# Fitting a nanobody to the helices of 2-aminomuconate deaminase

This site on bacterial 2-aminomuconate deaminase poses a problem of mixed chemistry. Its helices carry aromatic side chains among glutamates and arginines, so a binder has to cover greasy surface without stranding the charges nearby.

The target sequence: MAPDTPSASAGTPATPSSSSAAHNSSRAPEPVGLYPHARRAGNLLFLSGVGPRQRGQKHVPGVELDEDGNILQYDFESQCHAVFQNVRYILEEAGARWEDLVDVTVFLTNMQDDFPAYNRLYAEYFATNQPCRTTVEVNRLPTPIAIELKCIAVMAG

The starting nanobody: QVQLQESGGGLVQAGGSLRLSCAASGRTRILSAMGWFRQAPGKEREFVAAVNWSDGSTYNADSVKGRFTISRDNAKNTVSLQMNSLKPEDTAVYYCAADPFGIFRARLIDYWGQGTQVTVSS

Predicted starting complex, target first:
């Protein structure tokens, strides 16, 4: 039986009884693949991985690339601020608040150099809500970025 | 997304009082806090006071502590700033701000009112 009334905002049709709604923000950067910015399942909101790219721009804030697309230099703090803003935009589209975040996984590509700045900025943004946090170093991320977040929020009602 | 409308500014003598109001409309459910910044000519915007949307706790800058009181009316999505014992140094444009993060750093806020002038004469 096909659903008669799709309720998803964009990209995926609603399913009948176990509602799962996709949310796509017009302010966060366009997805680079076939996934929504976020998906709600019951009271849980799962965000796709969020990087620091800004909507409408090819390049990441504070990054210098060589002619082959490899990173020459980057400004970690600019990327960190940009990621947090993109997470906020996605939460806003889904009707969630920053305070609704309950779990944050952080992927860094250069833990030793960037962790002090990362941890300082994180403490500023998450001082009041304090979601669960995991921080790991990875060899690479899909674009030339230094930080990416994977987030889960709990929606009221 | 969120629109903010200030009211209540004006001219007042030192020692006097003013009450500012800011009404929020639009997607206000996303907000974690609302509050006030001010900007004197030639200076950067500075924090004045804020109220947390969820638990109602308030925060004041040291320069206004004991003189200014921020309050929230949840039924109208309105915050007010009661300013008592005003000094010429309080002269500034006062901006309502709404902050989805709730940390109230001016560089991180993108929901602002148009500003209302407060002038304190000596």
């Amino acid at each position: 039986m096909a659903p008669d009334t799709p309720s998803a905002s964009a990209g995926t049709p609603a399913t009948p009884s176990s509602s799962s709604a996709a949310h796509n923000s017009s302010r966060a950067p366009e997805p680079v693949g076939l996934y929504p910015h976020a998906r709600r399942a019951g009271n849980l909101l799962f965000l796709s991985g969020v990087g620091p790219r800004q909507r409408g721009q090819k390049h990441v804030p504070g990054v210098e690339l060589d002619e082959d697309g490899n990173i020459l230099q980057y400004d970690f703090e600019s990327q960190c601020h940009a990621v947090f803003q993109n997470v906020r935009y996605i939460l806003e589209e889904a009707g969630a608040r920053w305070e609704d975040l309950v779990d944050v996984t952080v992927f860094l590509t250069n833990m030793q150099d960037d962790f002090p700045a990362y941890n300082r900025l994180y403490a500023e943004y998450f001082a009041t809500n304090q979601p669960c946090r995991t921080t790991v170093e990875v060899n690479r991320l899909p674009t030339p970025i230094a930080i990416e977040l994977k987030c889960i929020a709990v929606m009221a009602g | 997304q969120v629109q903010l409308q200030e009211s209540g500014g004006g001219l007042v003598q030192a020692g006097g009082s003013l009450r500012l109001s800011c009404a929020a409309s639009g997607r206000t459910r996303i907000l974690s806090a609302m509050g006030w910044f001010r900007q004197a000519p030639g200076k950067e915007r500075e924090f004045v006071a804020a109220v947390n949307w969820s638990d109602g706790s308030t925060y004041n800058a040291d320069s206004v502590k004991g003189r200014f009181t921020i309050s929230r009316d949840n039924a109208k999505n309105t915050v007010s700033l009661q300013m008592n014992s005003l000094k010429p140094e309080d002269t500034a444009v006062y901006y309502c701000a709404a902050d989805p993060f709730g940390i109230f750093r001016a560089r991180l806020i993108d929901y602002w009112g148009q500003g209302t002038q407060v002038t304190v004469s000596s």

Every structure and outcome here is a computer prediction, not a measurement. Each mutant is made from the running best and compared with it, and residues are numbered sequentially along each chain, not by an antibody scheme.

## Around the target's Arg88 and Glu92

Does Pro100→Met improve or worsen binding? It worsens predicted binding greatly. The binder's Pro100, in CDR3, rests against the target's Arg88, whereas the mutant cannot be placed reliably. Proline's compact ring restrains the backbone, and a long, flexible methionine may let the loop lose its shape.

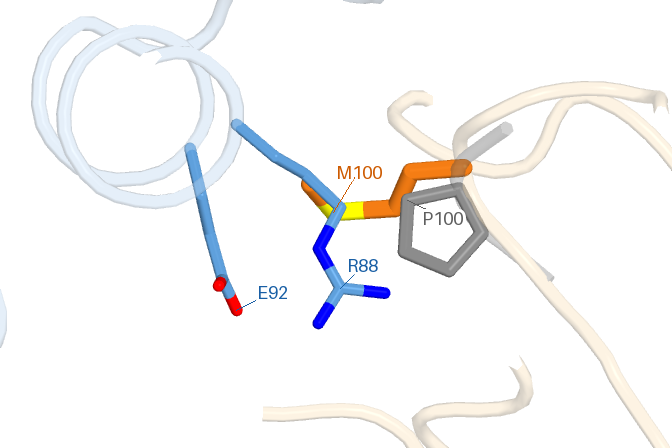
Pro100→Met near the target's Arg88 and Glu92, with the old side chain gray, the new one orange and target residues blue. Throughout, dashed lines are the polar contacts of just the one model drawn; the text counts only contacts that most of the models share.

Is Ile30→Ser harmful or helpful? Neither, by prediction, so it is not kept. In CDR1, serine preserves isoleucine's contact with the target's Glu92 and adds a hydrogen bond to the backbone of Ala96. Meanwhile the binder's Arg27 loses its bond to the target's Glu93 backbone, which may cancel the gain.

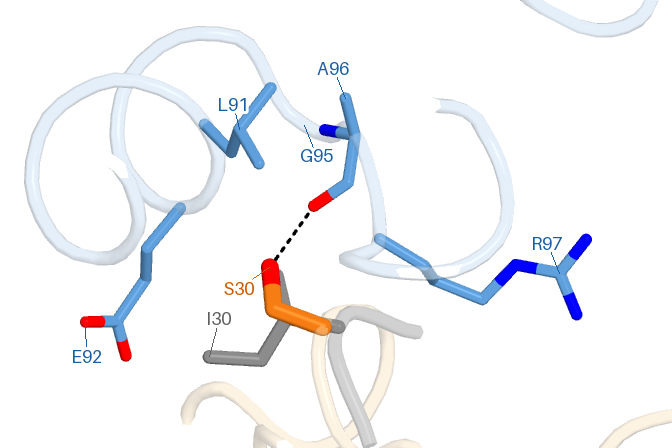
Ile30→Ser beside the target's Glu92, Gly95 and Ala96.

Any binding benefit from Leu31→Phe + Pro100→Ile? None; the pair is a large predicted liability. The binder's Leu31 only grazes the target's Arg97, and the new arrangement is uncertain. Losing proline again is a plausible cause, though the bulkier phenylalanine could contribute.

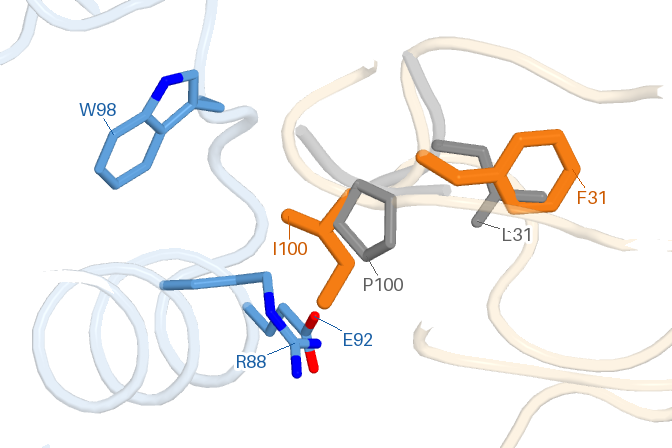
Leu31→Phe + Pro100→Ile laid onto the earlier pose, near the target's Arg88, Glu92 and Trp98.

Is Arg27→His + Ile30→Gly + Leu108→Glu likely to strengthen binding? No, it probably weakens it severely. The binder's Arg27 bonds to the backbone of the target's Glu92 and Glu93, Ile30 touches Glu92, and Leu108 leans on Tyr125. No dependable model emerges. Glutamate at 108 might clash electrostatically with the target's Glu124, but the edits cannot be separated.

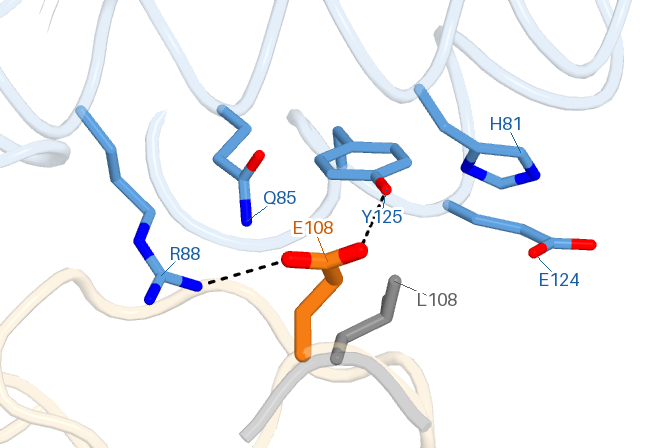
Leu108→Glu near the target's Arg88, Glu124 and Tyr125.

## Across the target's Trp98 and Tyr125

Compared with the running best, does Arg27→Thr + Ser32→Ile bind better? No, predicted binding is on a par. Threonine gives up arginine's backbone hydrogen bonds, while isoleucine settles against the target's Trp98 and Glu99, which serine only brushes. A loss and a gain may be balancing out.

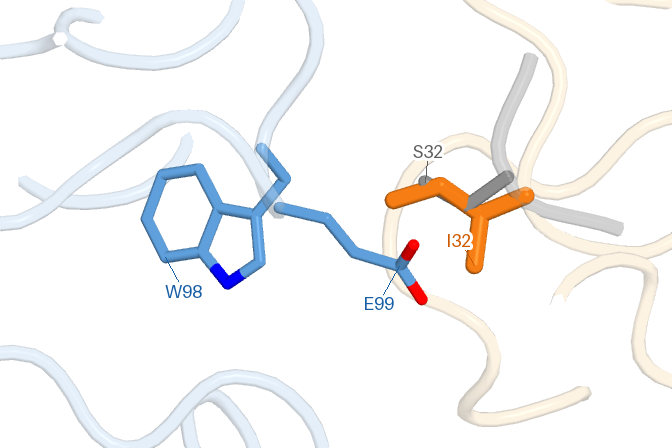
Ser32→Ile beside the target's Trp98 and Glu99.

What's the likely effect of Ser32→Tyr + Arg107→Glu? Likely a large loss in binding. The binder's Arg107 has no lasting contact to lose, and the mutant's placement is unclear. Tyrosine may crowd the target's Trp98 and Glu99, or the charge reversal may suit this glutamate-rich surface poorly.

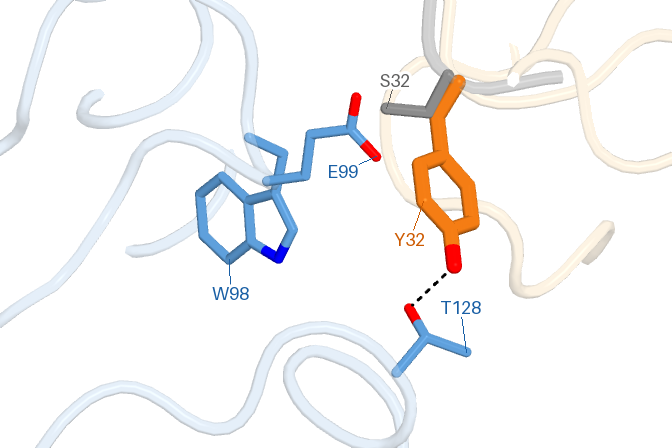
Ser32→Tyr near the target's Trp98, Glu99 and Thr128.

Does Ile103→Met + Leu108→Thr improve or worsen binding? Neither; it looks neutral in the model. Methionine still lies against the target's Glu124 and Tyr125, and threonine still meets Tyr125. The binder's Arg107 and Asp110 gain close contact with His81 and Arg88 respectively, but its Arg105 loses a salt bridge to Glu124.

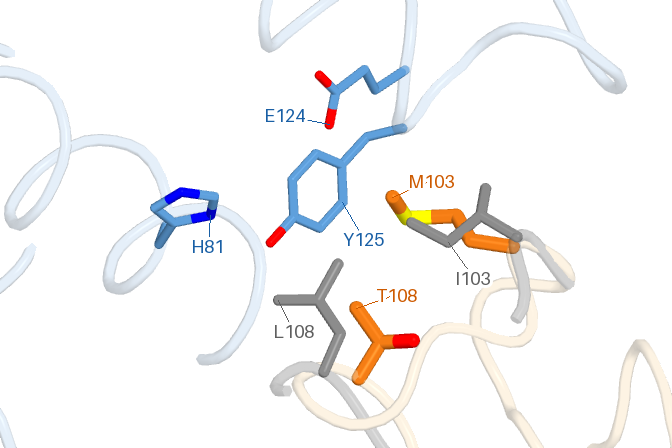
Ile103→Met + Leu108→Thr by the target's His81, Glu124 and Tyr125.

Is Arg27→Tyr + Ser54→Tyr + Phe101→Ala harmful or helpful? Very harmful, the model predicts. The binder's Phe101 nestles among the target's Phe84, Gln85, Arg88, Trp98 and Tyr125, and alanine would leave that hollow largely empty. Yet the mutant also loses arginine and adds bulk where Ser54 skims the target's Arg97 and Glu99. Without a trustworthy structure, blame stays shared.

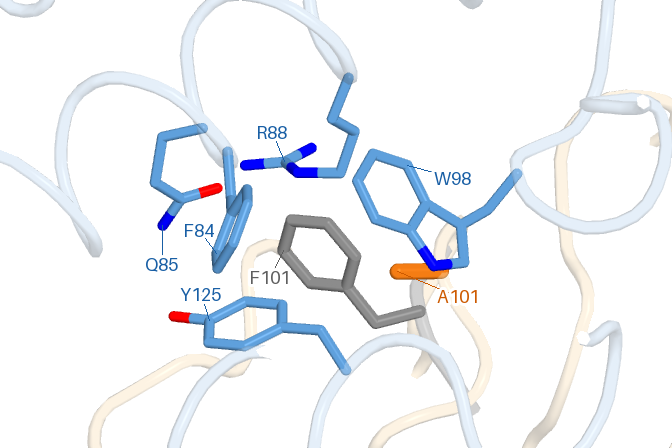
Phe101→Ala laid onto the earlier pose, among the target's Phe84, Arg88, Trp98 and Tyr125.

Any binding benefit from Ile30→Val + Ser32→Glu? None; a steep drop is predicted, and the binding mode is unresolved. Valine only trims the side chain touching the target's Glu92. Glutamate seems the likelier problem, since it brings negative charge close to the target's Glu99.

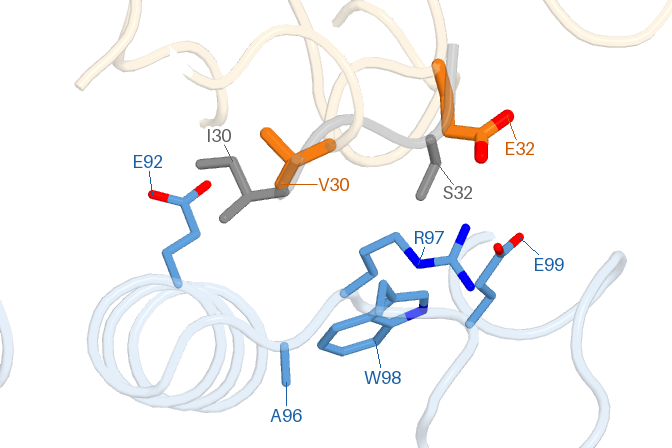
Ile30→Val + Ser32→Glu near the target's Glu92, Trp98 and Glu99.

Is Arg27→Asp + Phe101→Leu + Tyr111→Arg likely to strengthen binding? No, it probably weakens it, and the pose is in doubt. Aspartate would face the target's acidic Glu92 and Glu93, and leucine changes the fit in the aromatic hollow. The binder also loses Tyr111, which hydrogen-bonds to the target's Arg27 and Glu92. Any of these could matter.

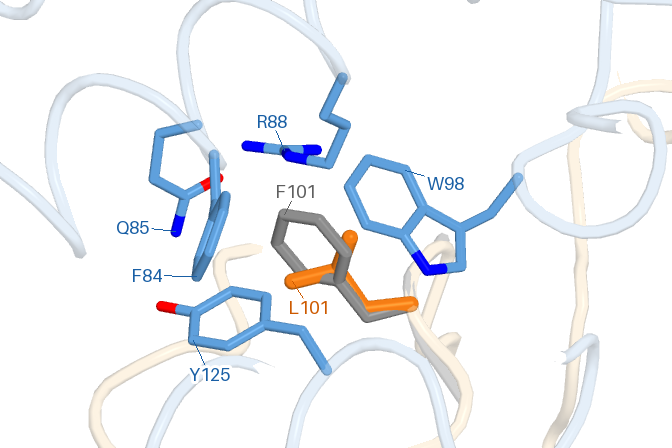
Phe101→Leu among the target's Phe84, Arg88, Trp98 and Tyr125.

## CDR2 and CDR1 near the target's Glu99

Against the running best, does Asn52→Arg bind better? Yes, predicted binding improves, and this mutant replaces the starting design as the running best. Asparagine in CDR2 scarcely reaches the target's Glu99, while the longer arginine extends to Thr128. Its positive charge probably also suits the acidic neighborhood.

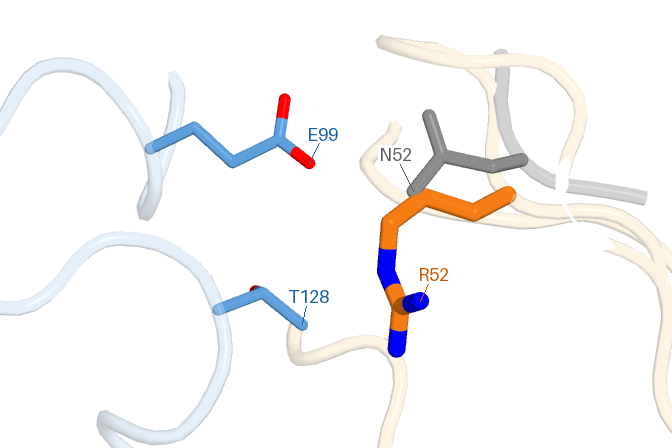
Asn52→Arg with the target's Glu99 and Thr128.

What's the likely effect of Ala33→Met? Likely a loss in binding. Neither side chain holds a contact with the target. The binder's Arg27 gains a salt bridge to Glu93 and its Ile30 slips off Gly95, hinting that CDR1 shifts, but the contacts do not really explain the decline.

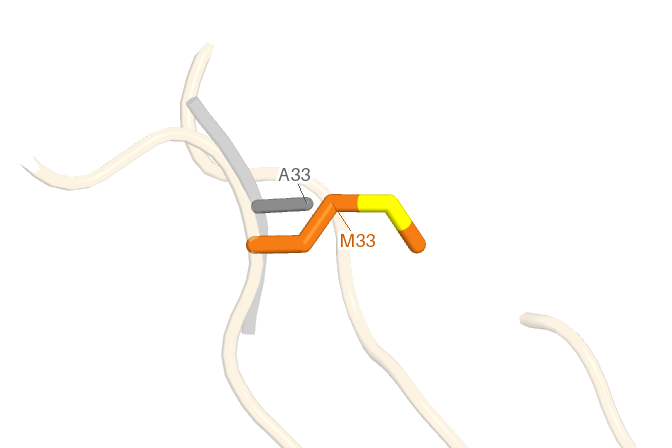
Ala33→Met, with no target residue close enough to draw.

Does Ile30→Ser + Ser32→Thr improve or worsen binding? It improves predicted binding, and both edits join Arg52 in the running best. Serine keeps the target's Glu92 but releases Gly95, threonine makes firmer contact with Glu99, and the binder's Arg27 forms a salt bridge with Glu93. Small hydroxyl side chains plausibly suit this polar edge. Ser30 alone was neutral before Arg52 arrived, so credit goes to the pair in this setting.

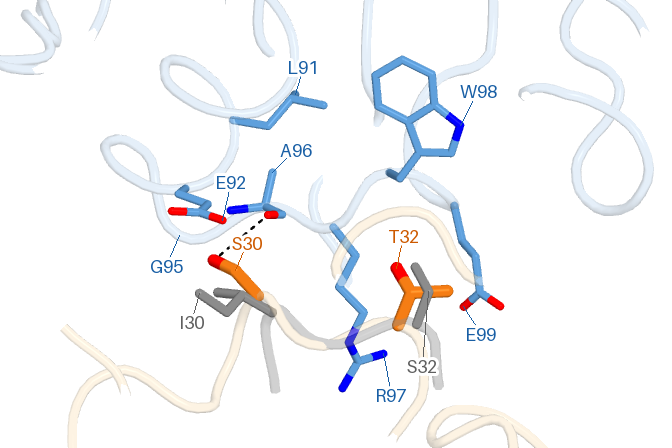
Ile30→Ser + Ser32→Thr along the target's Glu92, Ala96, Trp98 and Glu99.

## CDR3 and the charged rim

Is Trp53→Leu + Phe101→Ile + Phe104→Met harmful or helpful? Helpful, by prediction, and all three enter the running best. Binder positions 53 and 104 make no persistent target contact before or after. Isoleucine retains the target's Arg88, Trp98 and Tyr125 but gives up Phe84 and Gln85. The binder's Pro100 now meets Glu92 and Arg105 lies against Glu124, while Leu108 leaves Tyr125. Smaller side chains may let the loops settle better, though no edit is isolated.

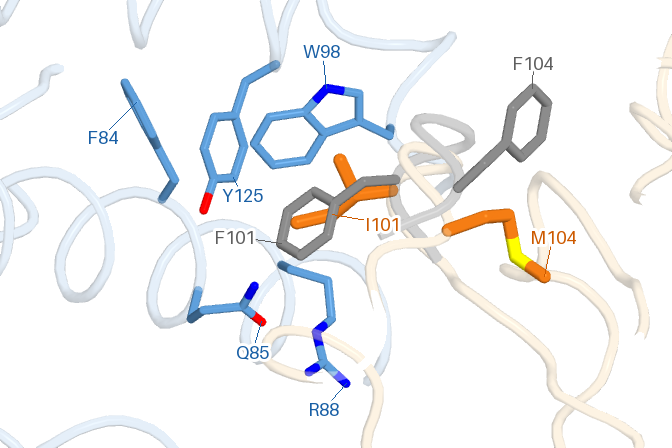
Phe101→Ile + Phe104→Met, with the target's Phe84, Arg88, Trp98 and Tyr125.

Any binding benefit from Arg27→Gly + Arg105→Gly? None; predicted binding falls sharply, with no convincing pose. These binder arginines form salt bridges with the target's Glu93 and Glu124 respectively. Glycine removes both charges and loosens both loops, and either change could be costly.

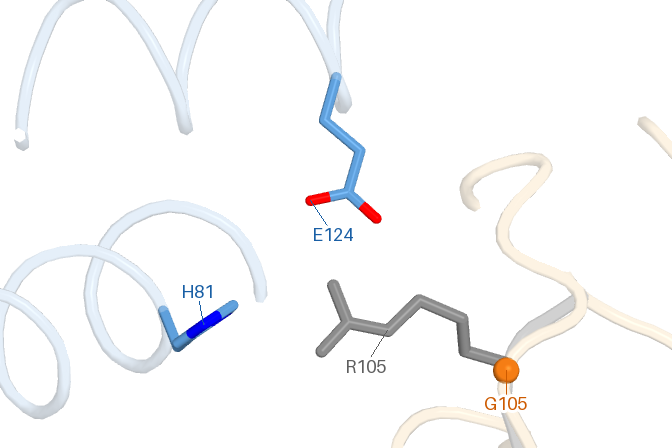
Arg105→Gly laid onto the earlier pose, near the target's His81 and Glu124.

Is Ile103→Leu + Arg105→Ser + Asp110→Gln likely to strengthen binding? No, it probably weakens it greatly. The binder's Ile103 touches the target's Glu124 and Tyr125, Arg105 pairs with Glu124, and Asp110 pairs with the target's Arg27 and Arg88. The mutant has no secure placement, but the lost charges look more suspect than the modest change to leucine.

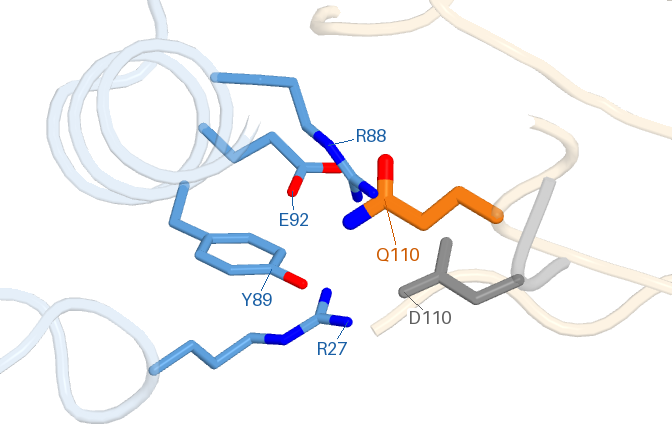
Asp110→Gln laid onto the earlier pose, near the target's Arg27, Arg88 and Glu92.

Does Ser30→Gln + Pro100→His + Asp110→Trp bind better than the running best? No, predicted binding declines steeply and the complex is poorly defined. The edits remove serine's hydrogen bond to the target's Ala96 backbone, proline's fit against Arg88 and Glu92, and aspartate's salt bridges. Every replacement is larger, so crowding may add to the cost.

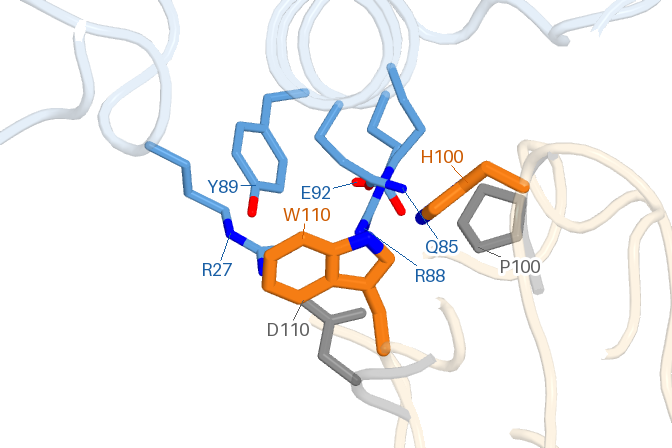
Pro100→His + Asp110→Trp laid onto the earlier pose, near the target's Arg27, Arg88 and Glu92.

## What this surface asks of a binder

The best design overall carries Ile30→Ser + Ser32→Thr + Asn52→Arg + Trp53→Leu + Phe101→Ile + Phe104→Met. Its predicted binding is far better than the start's, and the modelled interface is moderately confident.

Its sequence: QVQLQESGGGLVQAGGSLRLSCAASGRTRSLTAMGWFRQAPGKEREFVAAVRLSDGSTYNADSVKGRFTISRDNAKNTVSLQMNSLKPEDTAVYYCAADPIGIMRARLIDYWGQGTQVTVSS

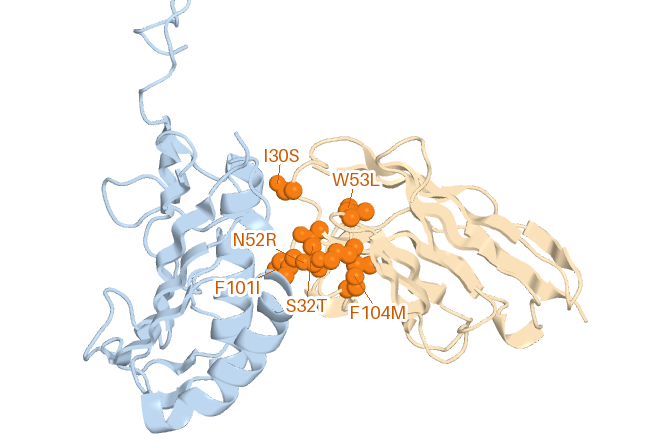
The final complex, with the target pale blue, the binder pale orange and side chains changed from the start as orange spheres.

The predictions favor a compact hydrophobic center in CDR3. Pro100 sits against the target's Arg88 and Glu92, Ile101 against Arg88, Trp98 and Tyr125, and Ile103 against Glu124 and Tyr125. Position 101 need not be aromatic.

Around that center, they favor complementary charges. The binder's Arg27 pairs with Glu93 and its Arg105 with Glu124, while Arg52 pairs with Glu99 and hydrogen-bonds to Thr128 in the final model. Asp110 answers the target's Arg27 and Arg88. Neutral polar groups complete the rim: the binder's Ser30 bonds to the Ala96 backbone, Thr32 and Ser54 meet Glu99, and Tyr111 bonds to the target's Arg27 and Glu92.

The clearest things to avoid are replacing Pro100 and putting methionine at 33, each unfavorable as a single edit. Combined edits also argue, less firmly, against acidic residues facing the target's glutamates, tyrosine at 32, alanine at 101 and removing several salt bridges at once.